A binder for this site on the ATP synthase delta subunit from Chloroflexota faces a problem of mixed chemistry. The surface is largely helical and sets nonpolar side chains among many basic and a few acidic ones, so covering it means shedding water from both kinds of group without leaving charges stranded. All structures and binding outcomes described here come from computation, and none has been measured.

Target sequence: MAVRGVAKRYARAVFDLAQEAGTIEAVQADLTTLANAVTDRVVGAFLTDPSVHEADKINAVRALFTGPEQQLTRSLAQMLVQRRRIDAAPEILEVYRDLALEARGIAIADVTTAVELSEQERAEVRQRLGSILGKQIELRTNVDPEIIGGLVARVGDQLIDGSVTTQLRAMRAALAH

Starting binder, a miniprotein of 63 residues: MSAAERIRKMLEEAGYSPELIERIMKHFEQYAKENADDDSEEDAAEYLDLYLLLREEAAKERQ

This is the structural model for those sequences.
């Protein structure tokens, strides 16, 4: 049922193995390749079509990762096909990226605004959050016209302190002029 | 017997080195803590199964 829960377990297992091997970045690039294949209109349709023989899908995904140093990614891709979980590859990548950022001490900040932030506003929010939190920021923005107050911010799964949110709203108001 | 005690015993019987067992159990405990709910140990056991299986399959690819 929960694709996110399954994707989380695969991503954590792969991340821990990549971290042990010192290959976090290389494996992330490979997972990006796999996710791109799964979301491609033509290749993705092939990989997720129940009428396509499993052996053909396995051959296809293994062909993406032919290097001797890609054995972890190649095994993962084959396993996902065998377990009929190949459609989880995009979410596996998403969770893996978050794990990699957190391992580097980078805070992931989710900011929701009623109106899309300009590139200038995004840069200033990133810089201000970084200054307030004392960390590098991976900024993620969403637009939700229904929010009250114009801005909601979260770091990880927790809401950012109200005083920080107030500072961000004040900064955005200043930039809008 | 807890899932953690059962897993450790299985790893010892399988002949894993003490250093590797410690690392694996740290992953199990960290996963369970991060996913603390009524099913957290069962979810952590599934994670560990995937971890060990991928580790084994990747090792075969090197040969």
């Amino acid at each position: 049922m929960a694709v996110r829960g399954v994707a989380k377990r695969y991503a954590r297992a792969v991340f821990d193995l990549a971290q042990e091997a010192g290959t976090i970045e290389a494996v992330q690039a490979d997972l990006t390749t796999l996710a791109n294949a799964v979301t491609d209109r033509v290749v993705g349709a092939f990989l997720t079509d129940p009428s396509v023989h499993e052996a053909d899908k396995i051959n296809a995904v293994r062909a993406l990762f032919t290097g001797p140093e890609q054995q972890l990614t190649r095994s993962l891709a084959q396993m996902l096909v065998q377990r009929r979980r190949i459609d989880a590859a995009p979410e596996i990548l998403e969770v893996y990226r978050d794990l990699a950022l957190e391992a580097r001490g980078i805070a992931i900040a989710d900011v929701t605004t009623a109106v899309e932030l300009s590139e200038q506003e995004r840069a200033e929010v990133r810089q201000r959050l970084g200054s307030i939190l004392g960390k590098q920021i991976e900024l993620r923005t969403n637009v939700d016209p229904e929010i009250i107050g114009g801005l909601v911010a979260r770091v990880g799964d927790q809401l950012i302190d109200g005083s920080v949110t107030t500072q961000l709203r004040a900064m955005r108001a200043a930039l809008a002029h | 017997m807890s899932a953690a005690e059962r897993i450790r015993k299985m790893l010892e019987e399988a002949g894993y080195s003490p250093e590797l067992i410690e690392r694996i159990m740290k992953h199990f405990e960290q996963y369970a803590k991060e996913n603390a709910d009524d099913d957290s140990e069962e979810d952590a056991a599934e994670y560990l199964d995937l971890y060990l299986l991928l580790r084994e399959e990747a090792a075969k690819e090197r040969q």

The binder meets the target through its second and third helices. Each variant carries mutations in the binder and is compared with the baseline, the best design up to that point.

## Variant 1: positions 58 and 61

The first variant changes alanine 58 to lysine and glutamate 61 to arginine. Both original residues lie in helix 3 against target Gln71, and Glu61 forms salt bridges with target Arg62 and Arg74. The result is a predicted loss. No reliable pose emerges, but added positive charge near two arginines is plausibly repulsive.

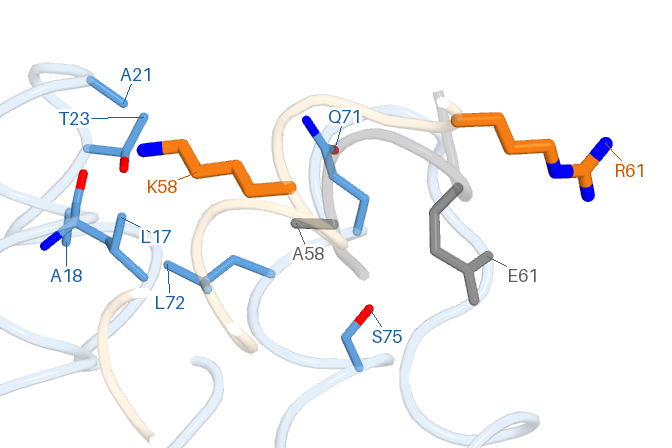
Alanine 58 to lysine and glutamate 61 to arginine are overlaid on the earlier pose, with old side chains gray, new ones orange, and target residues, including Gln71, Leu72 and Ser75, blue. In every panel, a dashed line is a polar contact in that particular model; a bond that most other predictions lack is treated as absent in the text.

## Variant 2: positions 27 and 61

Histidine 27 to leucine replaces a helix 2 residue that hydrogen-bonds to target Asp16 and Glu20, while glutamate 61 to aspartate shortens the partner of target Arg62 and Arg74. This variant is predicted to bind more weakly. Its placement is uncertain; lost hydrogen bonds, shorter reach or both may be responsible.

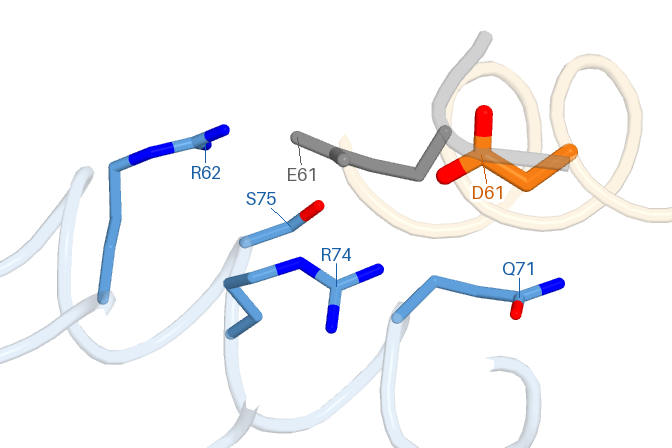
Glutamate 61 to aspartate, with target Arg62, Gln71, Arg74 and Ser75.

## Variant 3: positions 34, 55 and 61

The mutations are glutamate 34 to lysine, arginine 55 to phenylalanine and glutamate 61 to methionine. Glu34 in helix 2 pairs with target Arg12, Arg55 in helix 3 rests on target Leu17, and Glu61 bridges target Arg62 and Arg74. Predicted affinity decreases, and the starting design remains the baseline. The new contacts cannot be assigned, but removing acids that face arginines is a likely cost.

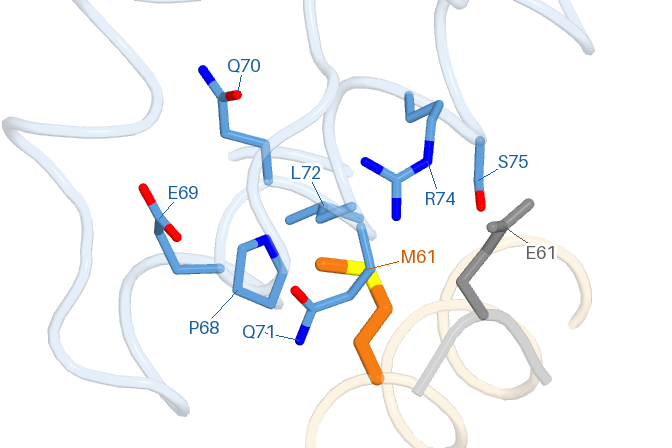
Glutamate 61 to methionine, overlaid on the earlier pose near target Gln71, Arg74 and Ser75.

## Variant 4: positions 53 and 57

Leucine 53 to glycine and glutamate 57 to leucine fall one turn apart in helix 3. Leu53 lies against target Met79, whereas Glu57 only grazes target Ser75. The pair gives a large predicted gain and becomes the baseline.

Leu57 now covers target Ser75 and Met79, and Gly53 hardly reaches the methionine. Elsewhere, binder Asp39 gains salt bridges to target Lys8 and Arg9, and binder Leu54 meets target Val14. Leucine probably suits this patch because it is cheaper to bury than a carboxylate, though the two mutations are not tested separately.

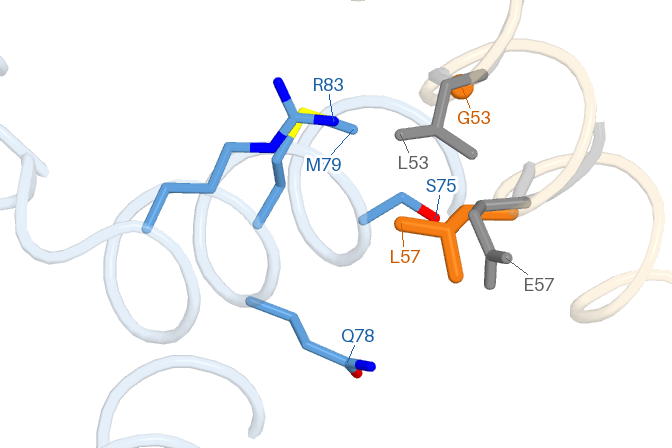
Leucine 53 to glycine and glutamate 57 to leucine, with target Ser75, Gln78, Met79 and Arg83.

## Variant 5: positions 51 and 62

This variant combines tyrosine 51 to valine with arginine 62 to asparagine, both in helix 3. Tyr51 spans target Asp16, Leu17 and Glu20, hydrogen-bonding to the last; binder Arg62 merely brushes target Gln71. The calculation strongly disfavors the combination. Val51 touches target Ala13 and Asn62 hydrogen-bonds to target Gln71, but binder Asn35 and Asp39 lose their polar links. Valine may leave too much of the ring's footprint uncovered.

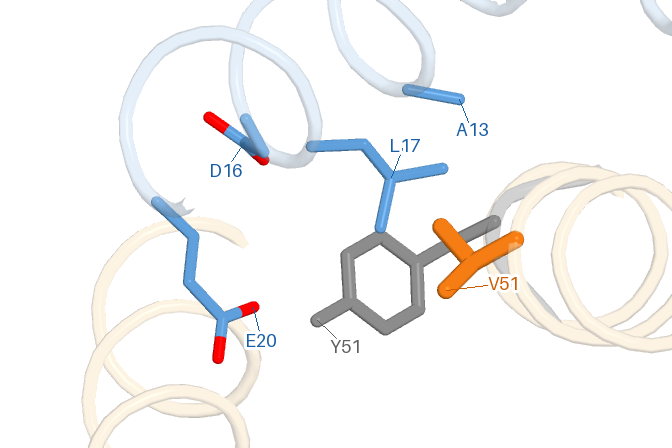
Tyrosine 51 to valine, with target Ala13, Asp16, Leu17 and Glu20.

## Variant 6: positions 35, 46 and 62

Asparagine 35 to glutamate, glutamate 46 to aspartate and arginine 62 to phenylalanine come together. Asn35 in helix 2 hydrogen-bonds to target Lys8, Glu46 in helix 3 pairs with target Arg9, and binder Arg62 scarcely meets target Gln71. A large predicted loss follows, with no dependable pose. Aspartate may be too short for the Arg9 pairing, although either other mutation could contribute.

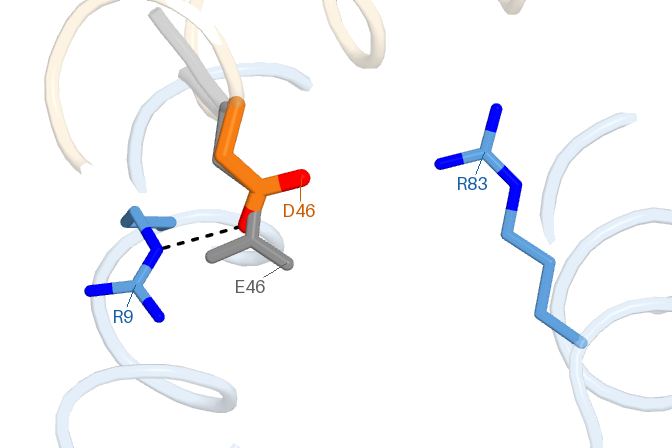
Glutamate 46 to aspartate, with target Arg9 and Arg83.

## Variant 7: positions 39 and 47

Aspartate 39 to glutamate lengthens the loop residue that bridges target Lys8 and Arg9. Tyrosine 47 to leucine replaces a helix 3 ring that lies on target Arg12 and Ala13 and hydrogen-bonds to target Asp16. Predicted affinity decreases sharply. The geometry is unresolved, but leucine lacks both the flat face and the hydroxyl that seem to suit this spot.

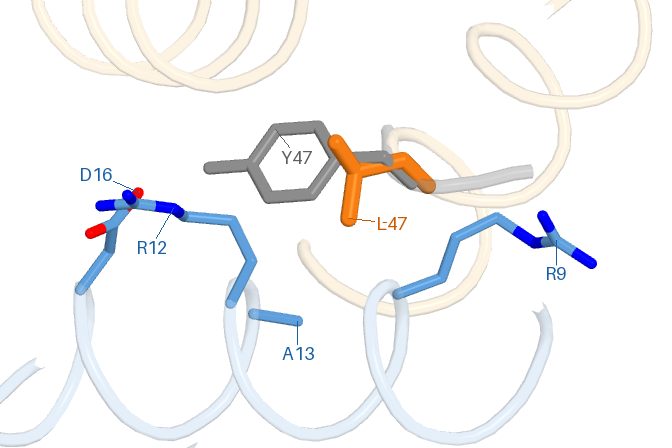
Tyrosine 47 to leucine, with target Arg9, Arg12, Ala13 and Asp16.

## Variant 8: positions 27 and 47

Histidine 27 to valine accompanies tyrosine 47 to alanine. His27 contacts target Asp16 and Glu20, and Tyr47 contacts target Arg12, Ala13 and Asp16. The variant is predicted to bind far more weakly and cannot be placed with confidence. Removing both rings, with their hydrogen bonds to the target's acids, is a reasonable explanation.

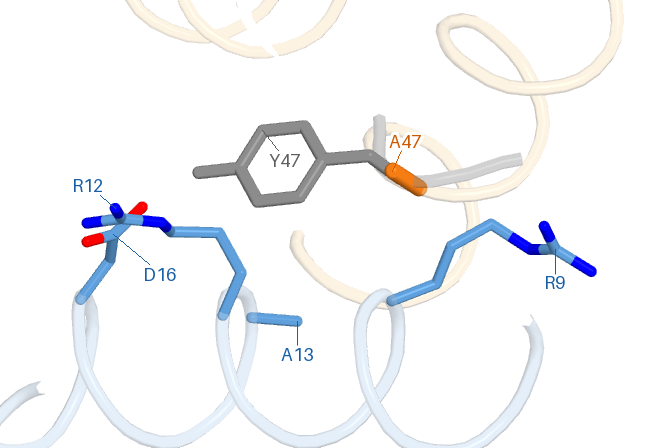
Tyrosine 47 to alanine, with target Arg9, Arg12, Ala13 and Asp16.

## Variant 9: positions 50 and 57

In helix 3, the changes are leucine 50 to glutamate and leucine 57 to phenylalanine. Leu50 sits against target Arg9 and Tyr10, and Leu57 against target Ser75 and Met79. The predicted loss is large. Glu50 forms a salt bridge with Arg9 and touches Tyr10, and Phe57 keeps the leucine's partners, but binder Asp39 loses its salt bridges. The new ion pair may not repay the cost of desolvating a charge at a packing position.

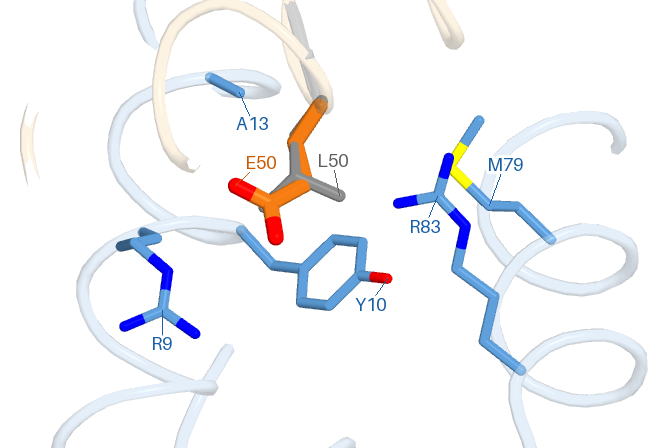
Leucine 50 to glutamate, with target Arg9, Tyr10, Ala13 and Met79.

## Variant 10: positions 50 and 58

Leucine 50 to tryptophan is paired with alanine 58 to histidine. Leu50 touches target Arg9 and Tyr10; Ala58 touches target Gln71 and makes a backbone hydrogen bond to target Ser75. The variant is heavily disfavored by the calculation. Without a trustworthy pose, crowding by one or both larger side chains remains a conjecture.

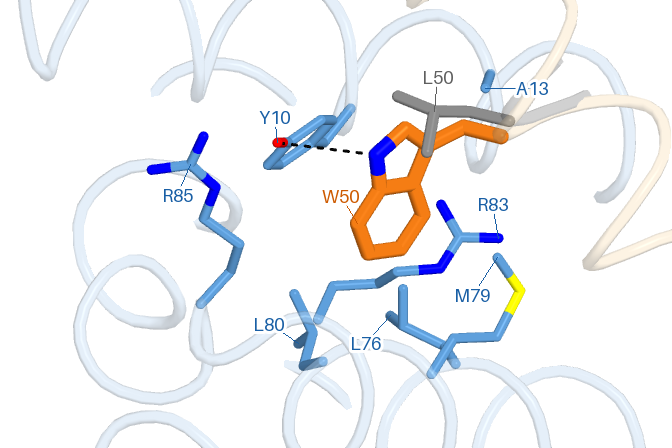
Leucine 50 to tryptophan, with target Tyr10, Ala13, Leu76 and Met79.

## Variant 11: positions 43 and 53

Aspartate 43 to serine alters a helix 3 salt-bridge partner of target Arg9, and glycine 53 to phenylalanine enlarges a residue that barely reaches target Met79. Predicted affinity decreases steeply, and no clear binding mode remains. The missing charge or an ill-fitting ring could each account for this.

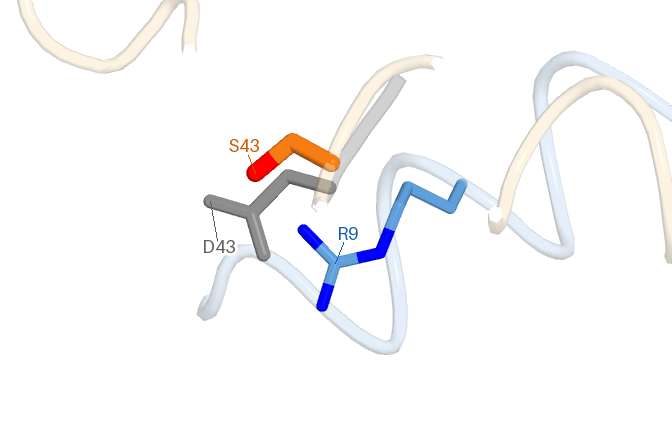
Aspartate 43 to serine, with target Arg9.

## Variant 12: positions 31, 38 and 46

The mutations are tyrosine 31 to leucine, aspartate 38 to glutamate and glutamate 46 to aspartate. In helix 2, Tyr31 rests on target Arg9 and Arg12 and Asp38 skims target Lys8; Glu46 pairs with Arg9. Binding is predicted to be much weaker, and the pose is uncertain. Both variants with Asp46 fare poorly, suggesting that reach matters, though neither isolates it.

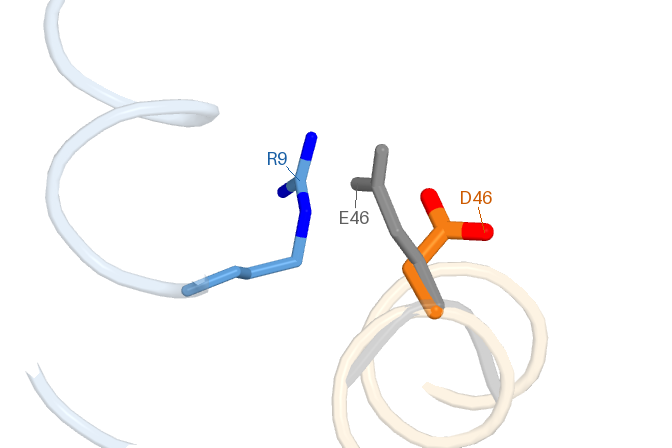
Glutamate 46 to aspartate, with target Arg9.

## Variant 13: positions 39 and 55

Aspartate 39 to leucine joins arginine 55 to tyrosine. Asp39 bridges target Lys8 and Arg9, while Arg55 lies on target Leu17 and pairs with target Glu20. Predicted affinity is essentially unchanged, and the baseline stays. Tyr55 keeps the Leu17 contact, Leu39 finds no steady partner, and binder Tyr31 and Asn35 lose contacts. Binder Tyr47 gains packing against target Asp16, but the contacts do not fully explain the even result.

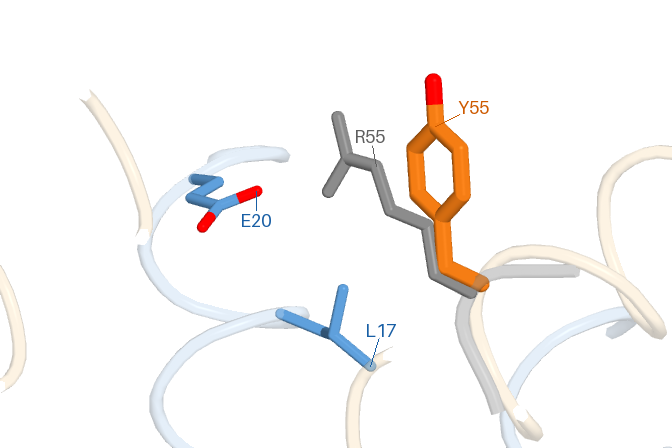
Arginine 55 to tyrosine, with target Leu17 and Glu20.

## Variant 14: positions 50, 58 and 62

This variant changes leucine 50 to isoleucine, alanine 58 to isoleucine and arginine 62 to asparagine. Leu50 contacts target Arg9 and Tyr10, Ala58 contacts target Gln71 and Ser75, and binder Arg62 grazes Gln71. It is predicted to bind more tightly, and all three mutations enter the baseline.

Ile50 adds target Ala13 to its partners, Ile58 covers target Gln71 and Leu72, and Asn62 stays marginal. Binder Leu54 trades target Val14 for Leu72. Better nonpolar fit probably outweighs some packing lost elsewhere, but no single mutation can be credited.

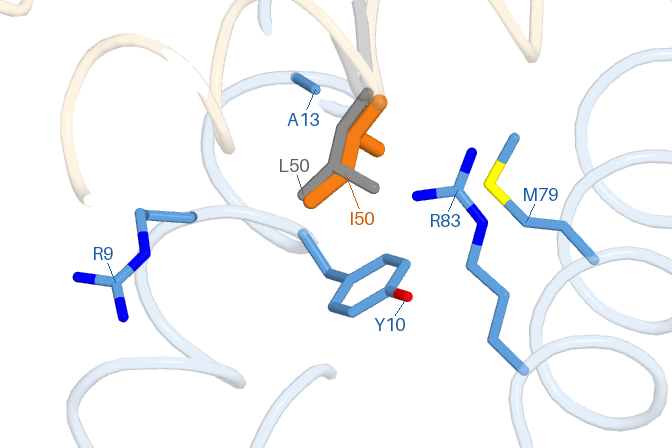
Leucine 50 to isoleucine, with target Arg9, Tyr10, Ala13 and Met79.

## Variant 15: positions 30, 46 and 55

Glutamine 30 to glutamate, glutamate 46 to tyrosine and arginine 55 to isoleucine come next. Gln30 in helix 2 hardly touches target Arg12, Glu46 pairs with target Arg9, and Arg55 engages target Leu17 and Glu20. The calculation disfavors the set. Glu30 has no stable contact, while Tyr46 and Ile55 still lie against Arg9 and Leu17 respectively. Packing alone apparently does not replace the salt bridges.

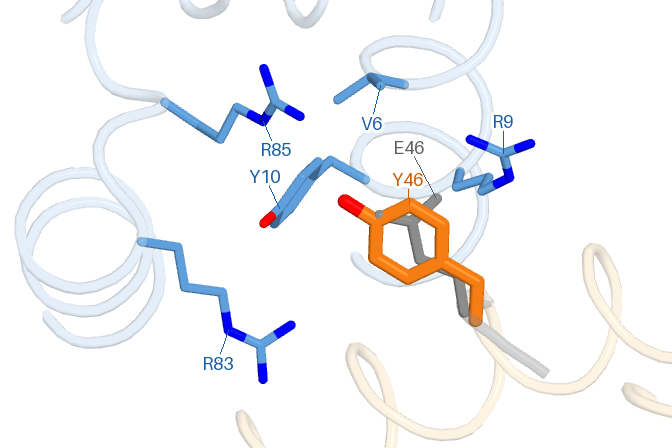
Glutamate 46 to tyrosine, with target Val6, Arg9, Tyr10 and Arg83.

## Variant 16: positions 53 and 58

Glycine 53 to leucine and isoleucine 58 to alanine restore two starting residues. Gly53 only brushes target Met79, and Ile58 covers target Gln71 and Leu72. The prediction barely moves, so the baseline is kept. Leu53 regains Met79 as binder Leu57 loses its packing, and Ala58 retains only Gln71. The two leucines may be alternative ways of covering the methionine.

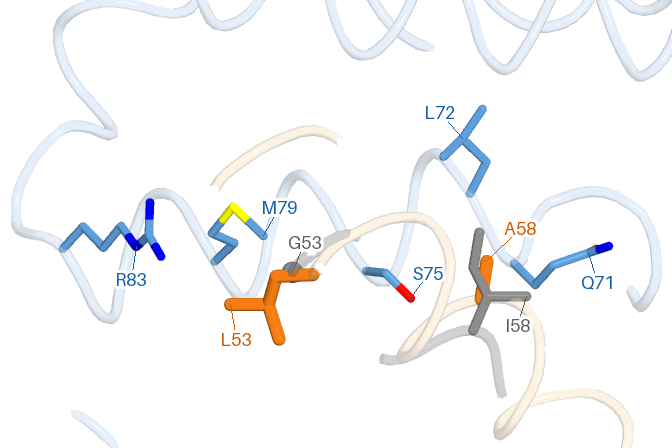
Glycine 53 to leucine and isoleucine 58 to alanine, with target Gln71, Leu72, Ser75 and Met79.

## Variant 17: positions 51 and 55

Tyrosine 51 to valine is now combined with arginine 55 to tyrosine. Both original residues touch target Leu17 and make polar links to target Glu20, and Tyr51 also meets target Asp16. The outcome is a predicted gain, and the variant becomes the baseline.

Val51 fits against target Ala13 and Leu17, while Tyr55 lies on Leu17 and hydrogen-bonds to Glu20. Binder His27 also reaches Leu17. In other company, Val51 came with a large predicted loss and Tyr55 with no change. Together they seem to move the tyrosine's role one turn along the helix, although the surrounding sequence also differs from those earlier variants.

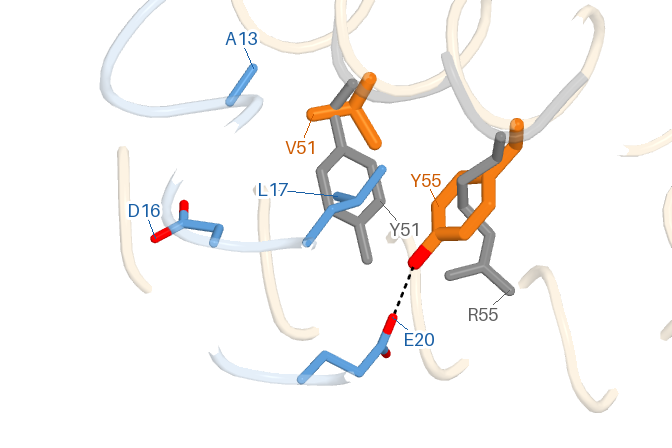
Tyrosine 51 to valine and arginine 55 to tyrosine, with target Ala13, Asp16, Leu17 and Glu20.

## Variant 18: positions 55 and 62

Tyrosine 55 to lysine replaces the ring that engages target Leu17 and Glu20, and asparagine 62 to arginine replaces a residue now hydrogen-bonded to target Gln71. Predicted affinity decreases greatly. Lys55 still touches Leu17 and pairs with Glu20, and binder Arg62 bonds to Gln71, but binder His27, Asp39 and Glu61 each lose an interaction. As in variant 5, neither position 51 nor 55 holds a tyrosine, and a flexible cation may be a poor substitute.

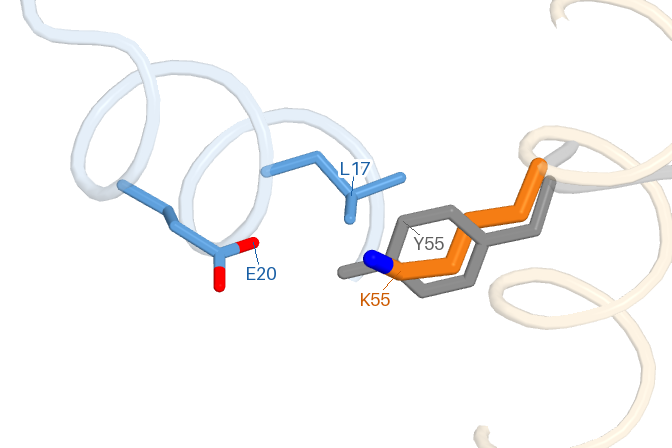
Tyrosine 55 to lysine, with target Leu17 and Glu20.

## What the site asks of a binder

The best design is variant 17, which has a confidently modelled interface and is predicted to bind far more tightly than the start. It carries Ile50, Val51, Gly53, Tyr55, Leu57, Ile58 and Asn62.

Final sequence: MSAAERIRKMLEEAGYSPELIERIMKHFEQYAKENADDDSEEDAAEYLDIVLGLYELIAKENQ

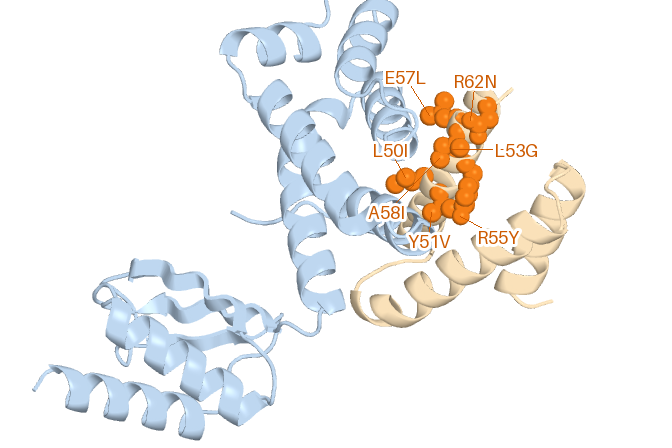
The final complex, with the target pale blue, the binder pale orange and side chains that differ from the start as orange spheres.

The predictions favor a stripe of moderately sized aliphatic side chains along binder helix 3. Ile50 and Val51 cover the region of target Tyr10, Ala13 and Leu17, Leu54 and Leu57 share target Ser75 and Met79, and Ile58 reaches target Leu72. Beside this stripe they favor rings that can hydrogen-bond: binder Tyr47 for target Asp16, and His27 with a tyrosine at 55 or 51 for target Glu20.

Around the edge, the favored designs keep acids opposite the target's bases. Binder Glu34 faces target Arg12, binder Asp39, Asp43 and Glu46 surround target Arg9, and binder Glu61 meets target Arg62 and Arg74. Of these acids, only Asp39 is replaced without a predicted loss.

The calculation disfavors variants that shorten or remove the other acids, put a charge or a bulky ring at 50, replace Tyr47, or leave both 51 and 55 without a tyrosine. Because every variant combines mutations, these preferences are inferences and may depend on the neighboring residues.